A surface that mixes hydrophobic side chains with acids and bases poses a chemical problem: a binder must cover the greasy parts without stranding a charge or burying a polar group that has no partner. Here that surface is a mostly helical site on 6-phospho-alpha-glucosidase from Escherichia coli, and the binder is a 93-residue miniprotein. Nothing was tested at the bench, so all structures and binding outcomes are computational predictions.

Target sequence: MLIVPNNGAIHNFDDEAMVKIPCLVGHNGPEPLVVGDIPQFQKGLMSQQVAVEKLVVDAWEQRSYQHLWQAITLSKTVPSASVAKAILDELLEANKAYWPELR

Starting binder: GRREEFFDKMLESLKEIEDEIDDDDRDELKTSLERVADTDDDDEFRARMEVGFYLMVIAVILLKNPKDNGDKKIDKVKKLKAQFGDKMDIIMQ

Computed backbone of the complex, before any changes:
């Protein structure tokens, strides 16, 4: 199993999303096996993670606290928007050398 | 311990994907994550490590690759997040 762009391996999922799927390794490098459609539960979880990743990049590029807070709230490891805000505010201060000031 | 092993493996994965992360940035990232992940609760540790990942690891990638287009930046973030998830699952077993 290798982490590769989906590129049609999972038919009902974003082709550009990175997925962990079976691959054949030949002279052209990894070639993903066609997986077909995935169940709606797995698709929902994977789509949620893709949205989190896009929101974080958008937050940094647009200097948007709201996008970053949304990304963290949407993450499955954080139980609520209030917890997301508390952790985010602490960690933004700790990492301010790497983040522009957010509005 | 188990959490330090996780930090080391995650940082190793960053080196494999992003050649531009030098030793100073890697050491600063490790120190920052260790400080913010100081908790006895496994659920809080996972939440804080995930937020720390987004704030530190992704920002370093975005800062070190200002010329990458948005899709290329997102691709790098996706690769690292997938490896982060795998490392966290191993540690939390």

The binder meets the target through its helices 2, 3 and 4. Every replacement is in the binder, and each mutant is compared with the parent sequence, the best design up to that point.

What happens with Val51Phe in helix 3 and Lys78Trp in helix 4?

Prediction: The mutant ranks about level with the parent sequence, which is kept. Phe51 retains the target's Ile72 but trades Ile87 and Leu91 for Val52, Ala71 and Ser75. Trp78 adds target Val50 and Lys54 to Met18 and Glu53, while binder Tyr54 loses its hydrogen bond to target Gln49. Gains and losses may simply cancel.

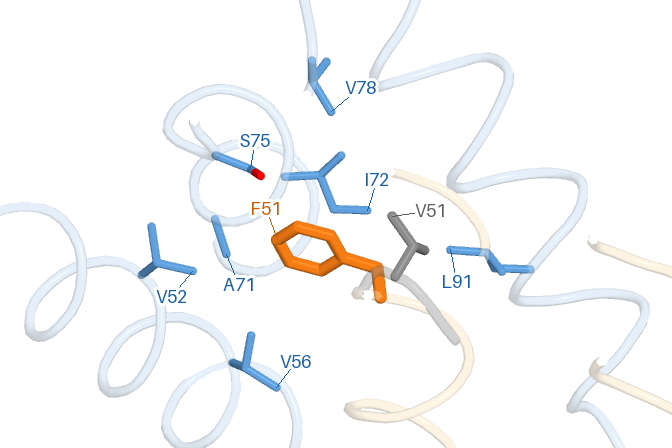
Val51Phe near target Val52, Ala71, Ile72 and Ser75, with the old side chain gray, the new one orange and target residues blue. The close-ups each come from a single predicted structure, whose polar contacts are dashed; the discussion ignores those that don't recur across predictions.

How do Arg35Ile in helix 2 and Tyr54Ile in helix 3 fare?

Prediction: The pair underperforms in silico and cannot be placed reliably on the target. In the parent sequence, Arg35 only grazes target Ala94, whereas Tyr54 hydrogen-bonds to target Gln49 and lies against Val52 and Val56. Isoleucine has no hydroxyl and less reach, making position 54 the likelier cause, though neither replacement is tested alone.

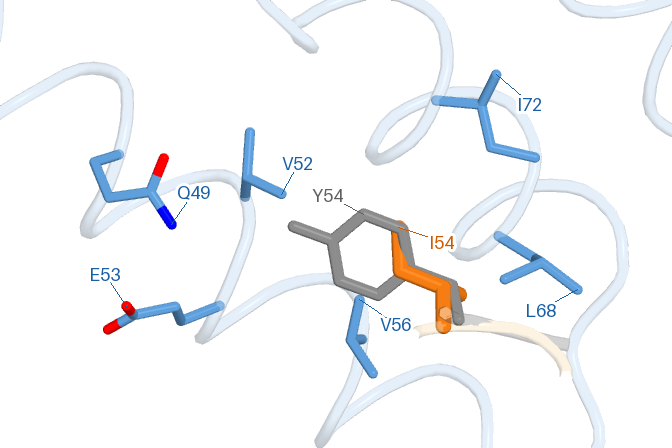
Tyr54Ile with target Gln49, Val52 and Val56.

What follows from Ala47Gly and Leu55Asp, both in helix 3?

Prediction: The calculation disfavors this mutant and finds no trustworthy binding mode. Ala47 has only marginal contact, but Leu55 sits among the target's Leu68, Leu88, Leu91, Leu92 and Trp99. Burying a carboxylate there would mean stripping away its water with little compensation. Glycine may also loosen the helix.

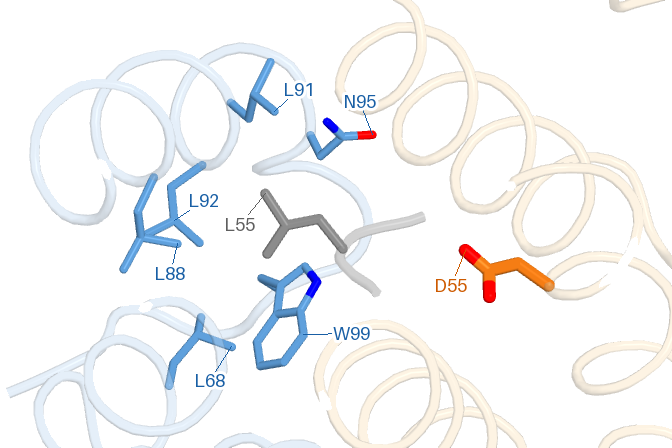
Leu55Asp laid onto the parent pose, among target Leu68, Leu88, Leu91, Leu92 and Trp99.

What does Lys78Gln do on its own?

Prediction: Predicted affinity increases, and this mutant becomes the parent sequence. Gln78 still rests against target Met18 and Glu53, and adds a hydrogen bond to the Met18 backbone. Binder Lys79 also reaches target Ile3. A neutral amide can both donate and accept hydrogen bonds, which plausibly suits this spot beside a strand better than lysine's charge.

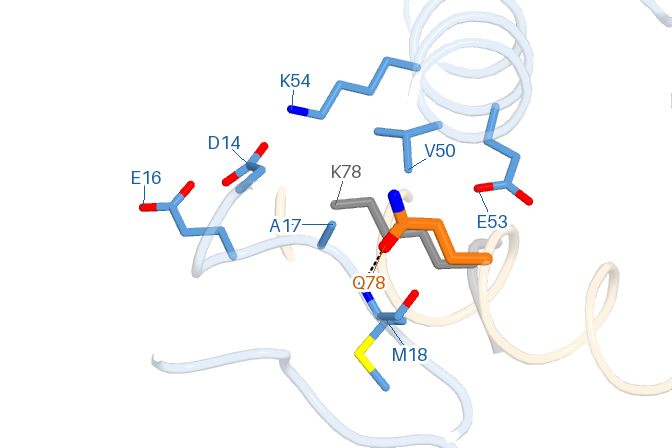
Lys78Gln beside target Met18 and Glu53.

How does the new parent respond to Leu29Gln in helix 2 together with Gln78Glu?

Prediction: The mutant ranks far worse, with no dependable pose. Glutamate resembles Gln78 in shape but lacks its hydrogen-bond donor and would bring negative charge up to target Glu53. Leu29 hardly meets target Tyr98, yet making it polar could disturb the binder's own fold, so the cause remains shared or uncertain.

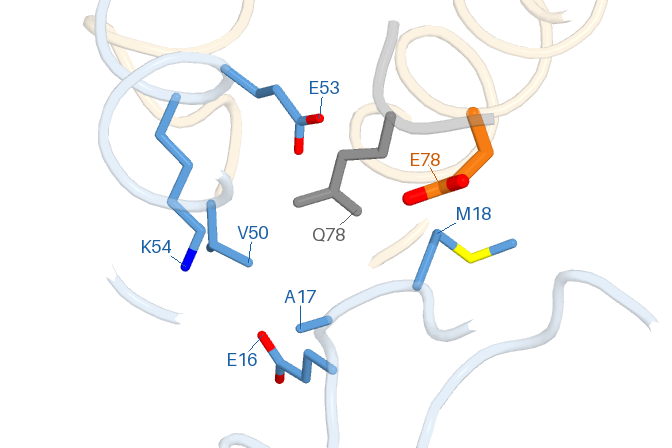
Gln78Glu laid onto the parent pose, near target Glu16, Met18 and Glu53.

What is the effect of Glu28Val in helix 2 with Glu50Gln in helix 3?

Prediction: This combination is disfavored by the calculation. Val28 still touches target Tyr98 but cannot make the hydrogen bond that Glu28 does. Glu50 leans on target Ser75, while Gln50 only skims Ser75 and Thr77. Both replacements remove a carboxylate near a target hydroxyl, and either could be responsible.

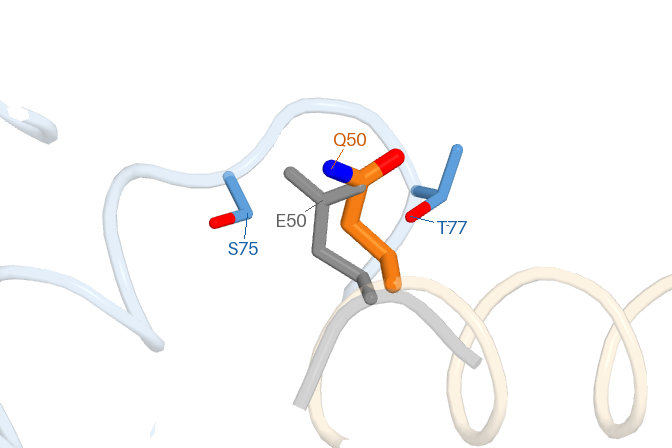
Glu50Gln next to target Ser75 and Thr77.

Where does Arg48Lys, in helix 3, rank?

Prediction: It ranks worse than the parent sequence. Like arginine, Lys48 touches target Ile87 and forms a salt bridge with Glu90, so the contacts do not explain the decline. Arginine's broad, flat guanidinium may engage the carboxylate better, but that is conjecture.

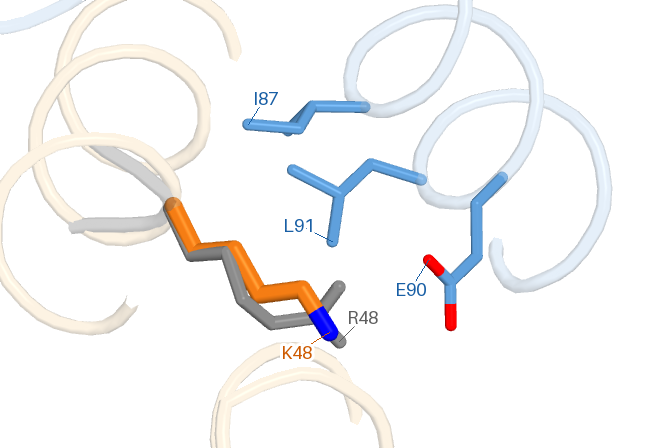
Arg48Lys with target Ile87, Glu90 and Leu91.

What comes of Leu62Pro and Leu63Ala, further along helix 3?

Prediction: The ranking is essentially unchanged, and the parent sequence stays. Pro62 preserves contact with target Trp60, while Ala63 lets go of Tyr98. Elsewhere, binder Glu50 gains hydrogen bonds to target Ser75 and Thr77, and binder Lys73 loses its salt bridge to target Glu61. Proline usually disrupts helices, so its tolerance suggests that this stretch is forgiving.

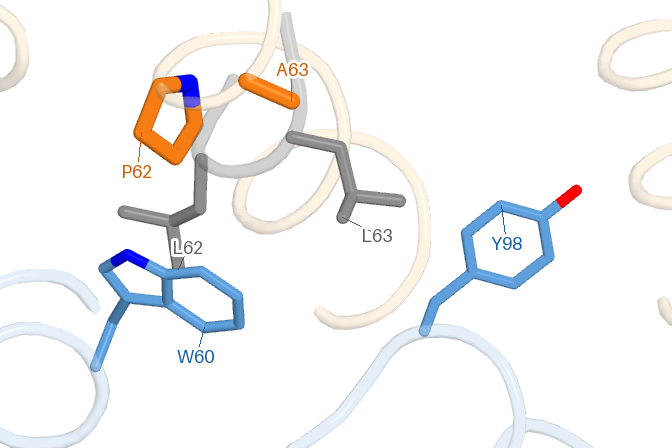
Leu62Pro and Leu63Ala beside target Trp60 and Tyr98.

How do Ser32Trp in helix 2 and Leu62Trp compare with the parent sequence?

Prediction: The mutant outperforms it in silico, and both replacements are carried forward. Ser32 hydrogen-bonds to target Asn95; Trp32 instead covers Ala94 and Asn95 and bonds to the Ala94 backbone. Trp62 extends from target Trp60 to Val57 and hydrogen-bonds to Glu61. An indole offers both a wide nonpolar face and an NH donor, which probably suits these mixed surfaces, although the two contributions cannot be separated.

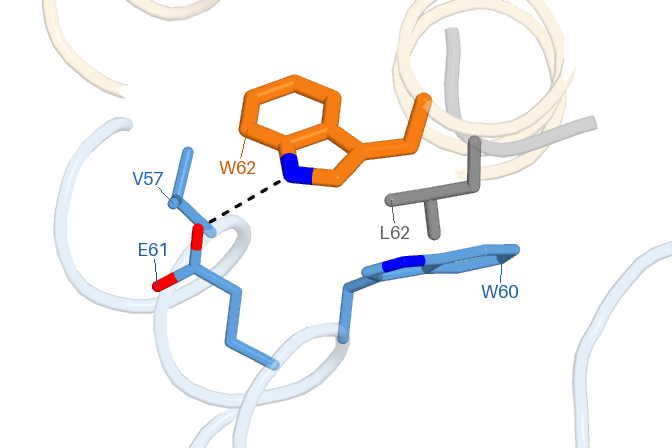
Leu62Trp with target Val57, Trp60 and Glu61.

What happens with Leu63Lys and, in helix 4, Gly70Arg?

Prediction: The calculation favors this mutant, which takes over as the parent sequence. Leu63 now touches only target Trp60, whereas Lys63 spans Trp60 and Tyr98, as a long aliphatic chain can. Arg70 forms a salt bridge to target Asp58 where glycine has no lasting contact. The binder also shifts on the target, so the gain may extend beyond these side chains.

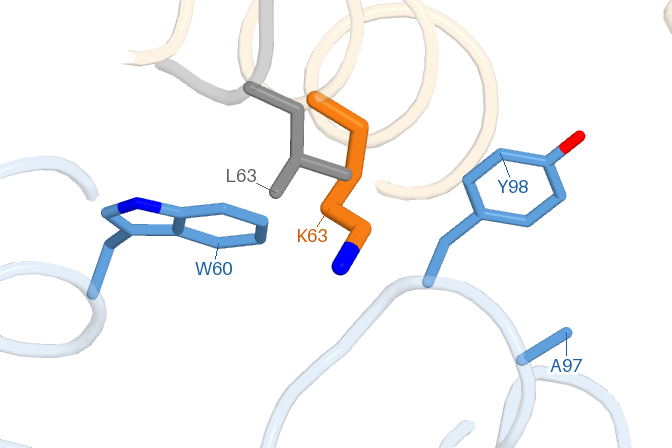
Leu63Lys near target Trp60, Ala97 and Tyr98.

What results from Arg48Val with Lys79Phe in helix 4?

Prediction: Predicted affinity decreases sharply, and the binding mode becomes uncertain. In this parent, Arg48 lies against target Ile87 and Lys79 just brushes Met18. Valine is short and a poor helix former, and the pair removes positive charge facing an acid-rich target. Sensitivity at position 48 would agree with Arg48Lys, but Phe79 may contribute.

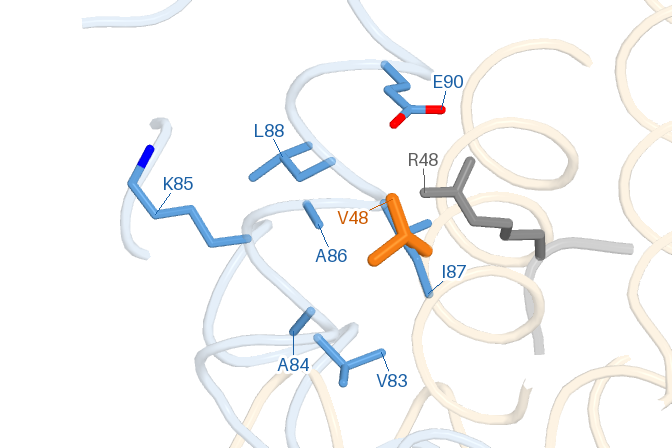
Arg48Val laid onto the parent pose, near target Ile87 and Glu90.

What does Asp71Lys do in helix 4?

Prediction: The calculation sees little difference, and the replacement is not adopted. Asp71 has no persistent target contact in this parent, and Lys71 comes only into fleeting range of target Glu16. Opposite charges probably earn little when they remain loosely associated and surrounded by water.

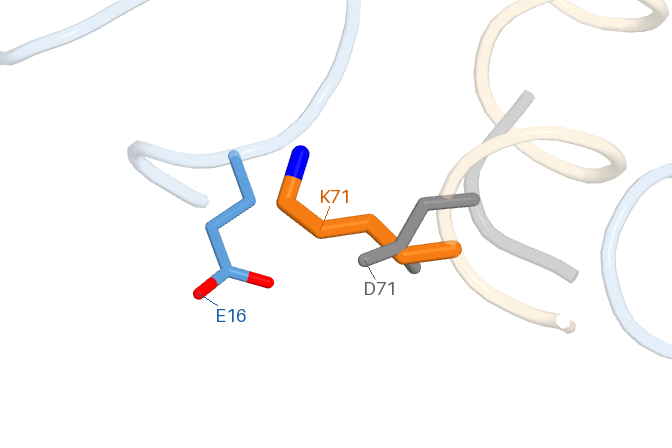
Asp71Lys and target Glu16.

How do Val60Ala in helix 3 and Asp89Glu in helix 4 fare?

Prediction: The mutant underperforms in silico. Ala60 loses the contact that valine makes with target Tyr98, and Glu89 loses aspartate's salt bridge to target Lys76. Binder Leu55 also slips from target Val56 and Ile72, while gaining Trp99. Even conservative replacements alter reach, and either could matter here.

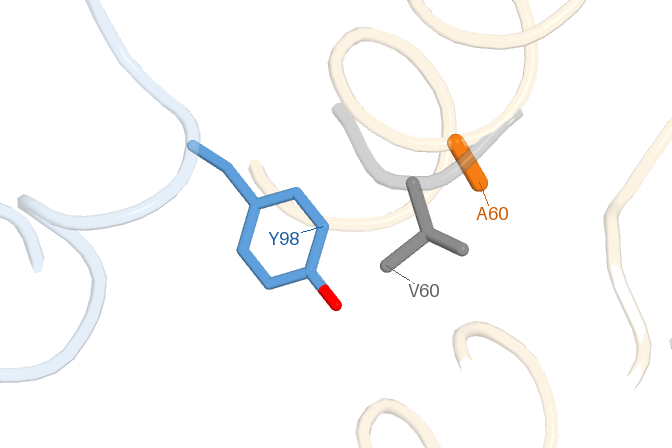
Val60Ala beside target Tyr98.

What is the outcome of Glu50Gln combined with Leu55Gly?

Prediction: It ranks far worse, and no convincing complex emerges. Leu55 fills the space among target Val56, Leu68, Ile72 and Leu91, which glycine would leave empty while making the helix more flexible. Glu50 hydrogen-bonds to target Thr77, and glutamine may do so less well. Both positions figure in earlier declines, but the lost leucine is the stronger chemical suspect.

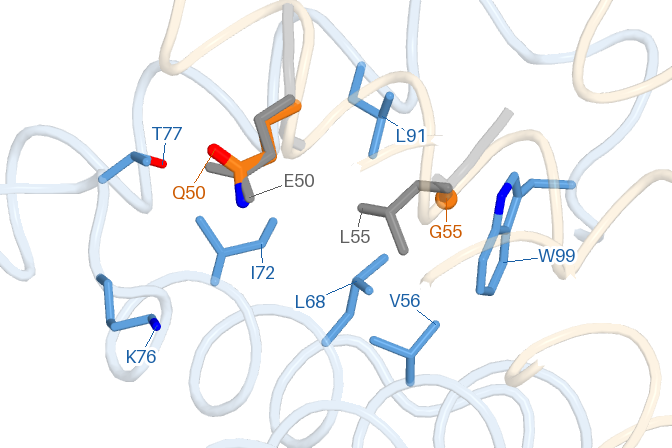
Leu55Gly and Glu50Gln with target Val56, Leu68, Ile72, Thr77 and Leu91.

What about Leu55Ile with Ala59Phe, a helical turn away?

Prediction: The calculation disfavors the pair. Ile55 keeps target Leu68 and Ile72 but loses Val56, Leu91 and the backbone hydrogen bond to Trp99. Phe59 retains target Trp60 and Trp99 and exchanges Tyr98 for Leu68. Hydrophobicity alone seems insufficient: isoleucine's branching near the backbone, phenylalanine's bulk, or both may spoil the fit.

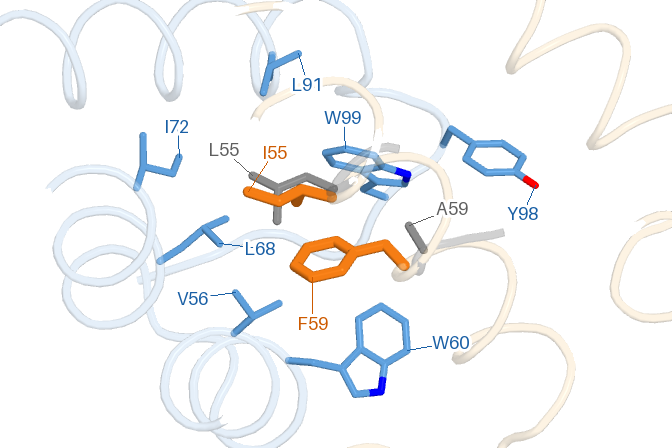
Leu55Ile and Ala59Phe among target Val56, Trp60, Leu68, Ile72, Leu91, Tyr98 and Trp99.

How does Arg70Tyr compare?

Prediction: Predicted affinity decreases. Tyr70 lies against target Val57, Asp58 and Glu61, but the salt bridge to Asp58 becomes an ordinary hydrogen bond. Some contacts elsewhere also rearrange. Since this is a lone replacement, it suggests that positive charge serves this acidic patch better than extra contact area.

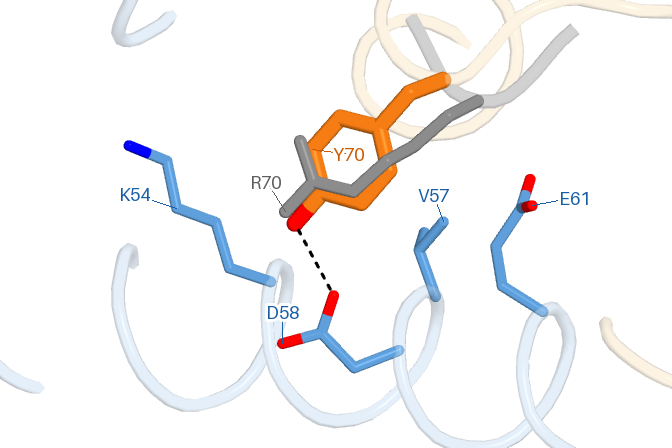
Arg70Tyr with target Val57, Asp58 and Glu61.

What follows from Leu29Ile and Val36Phe, both in helix 2?

Prediction: The mutant ranks far better and becomes the parent sequence. Neither leucine nor isoleucine at position 29 holds a steady target contact. Val36 reaches only target Glu90, whereas Phe36 also covers Ile87 and Leu91. Binder Trp32 gains target Leu91, and binder Glu50 bonds to the target's Thr77 backbone. The ring covering a hydrophobic patch is the likeliest explanation, though Ile29 could help indirectly.

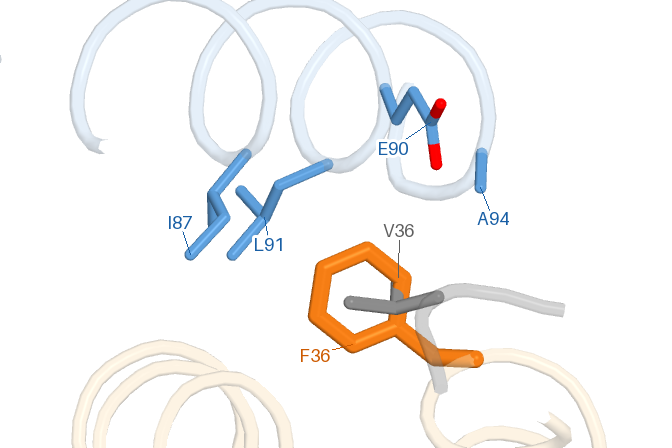
Val36Phe with target Ile87, Glu90, Leu91 and Ala94.

What happens with Phe36Met and, in helix 4, Lys73Glu?

Prediction: The mutant underperforms by a wide margin, with no reliable placement, so the parent sequence stands. Flexible methionine may cover target Ile87 and Leu91 less well than a ring. Lys73 lies along target Val57 and Trp60 and pairs with Glu61, where glutamate would turn attraction into repulsion. Either change could account for the loss.

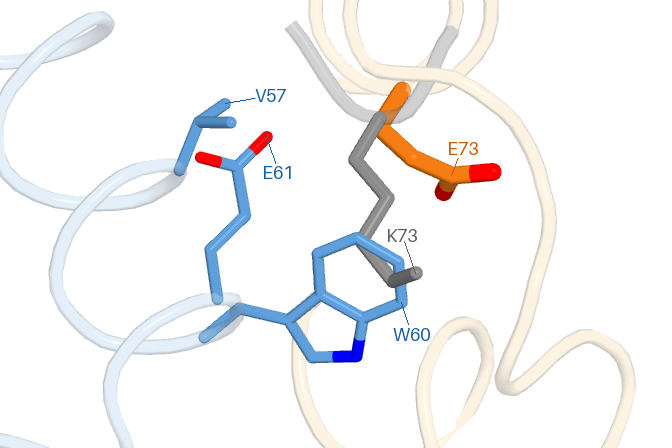
Lys73Glu near target Val57, Trp60 and Glu61.

The best design overall carries Leu29Ile, Ser32Trp, Val36Phe, Leu62Trp, Leu63Lys, Gly70Arg and Lys78Gln. It ranks far better than the starting binder, and its interface is predicted with confidence.

Final binder: GRREEFFDKMLESLKEIEDEIDDDDRDEIKTWLERFADTDDDDEFRARMEVGFYLMVIAVIWKKNPKDNRDKKIDKVQKLKAQFGDKMDIIMQ

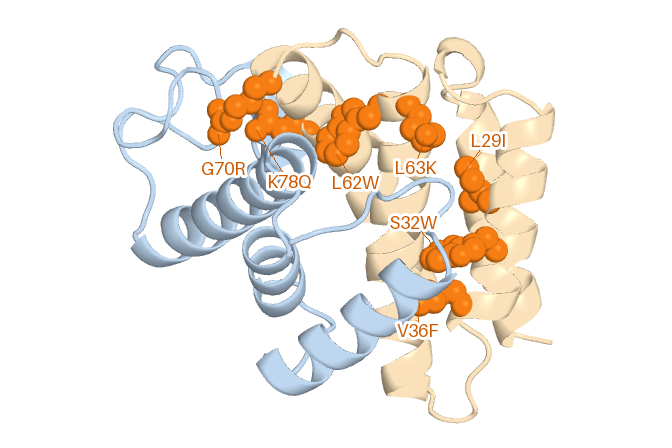
The final complex, with the target pale blue, the binder pale orange and side chains that differ from the start as orange spheres.

The predictions favor a closely fitted hydrophobic center. Binder Leu55 sits among target Val56, Leu68, Ile72, Leu91 and Trp99, flanked by the binder's smaller Val51, Ala59 and Val60. Aromatic rings are favored around it: Trp32 and Phe36 over the target helix bearing Ile87, Leu91 and Ala94, and Trp62 against target Val57 and Trp60, with binder Lys63 alongside.

At the rim, the calculations favor matched polar groups. Binder Arg48, Arg70 and Lys73 meet target Glu90, Asp58 and Glu61, and binder Asp86 and Asp89 meet target Lys20 and Lys76. Binder Glu28 and Glu50 hydrogen-bond to target Tyr98 and Thr77, while the neutral Gln78 fits by target Met18 and bonds to Glu53 in the final model.

The evidence is most direct for positions 48, 70 and 78, where single replacements change the ranking; the rest comes from paired replacements and modelled contacts. On that basis, the predictions argue against charging, shrinking or reshaping Leu55, giving up Tyr54 or either interface arginine, and placing acids at binder positions 73 or 78, where they would face the target's own glutamates.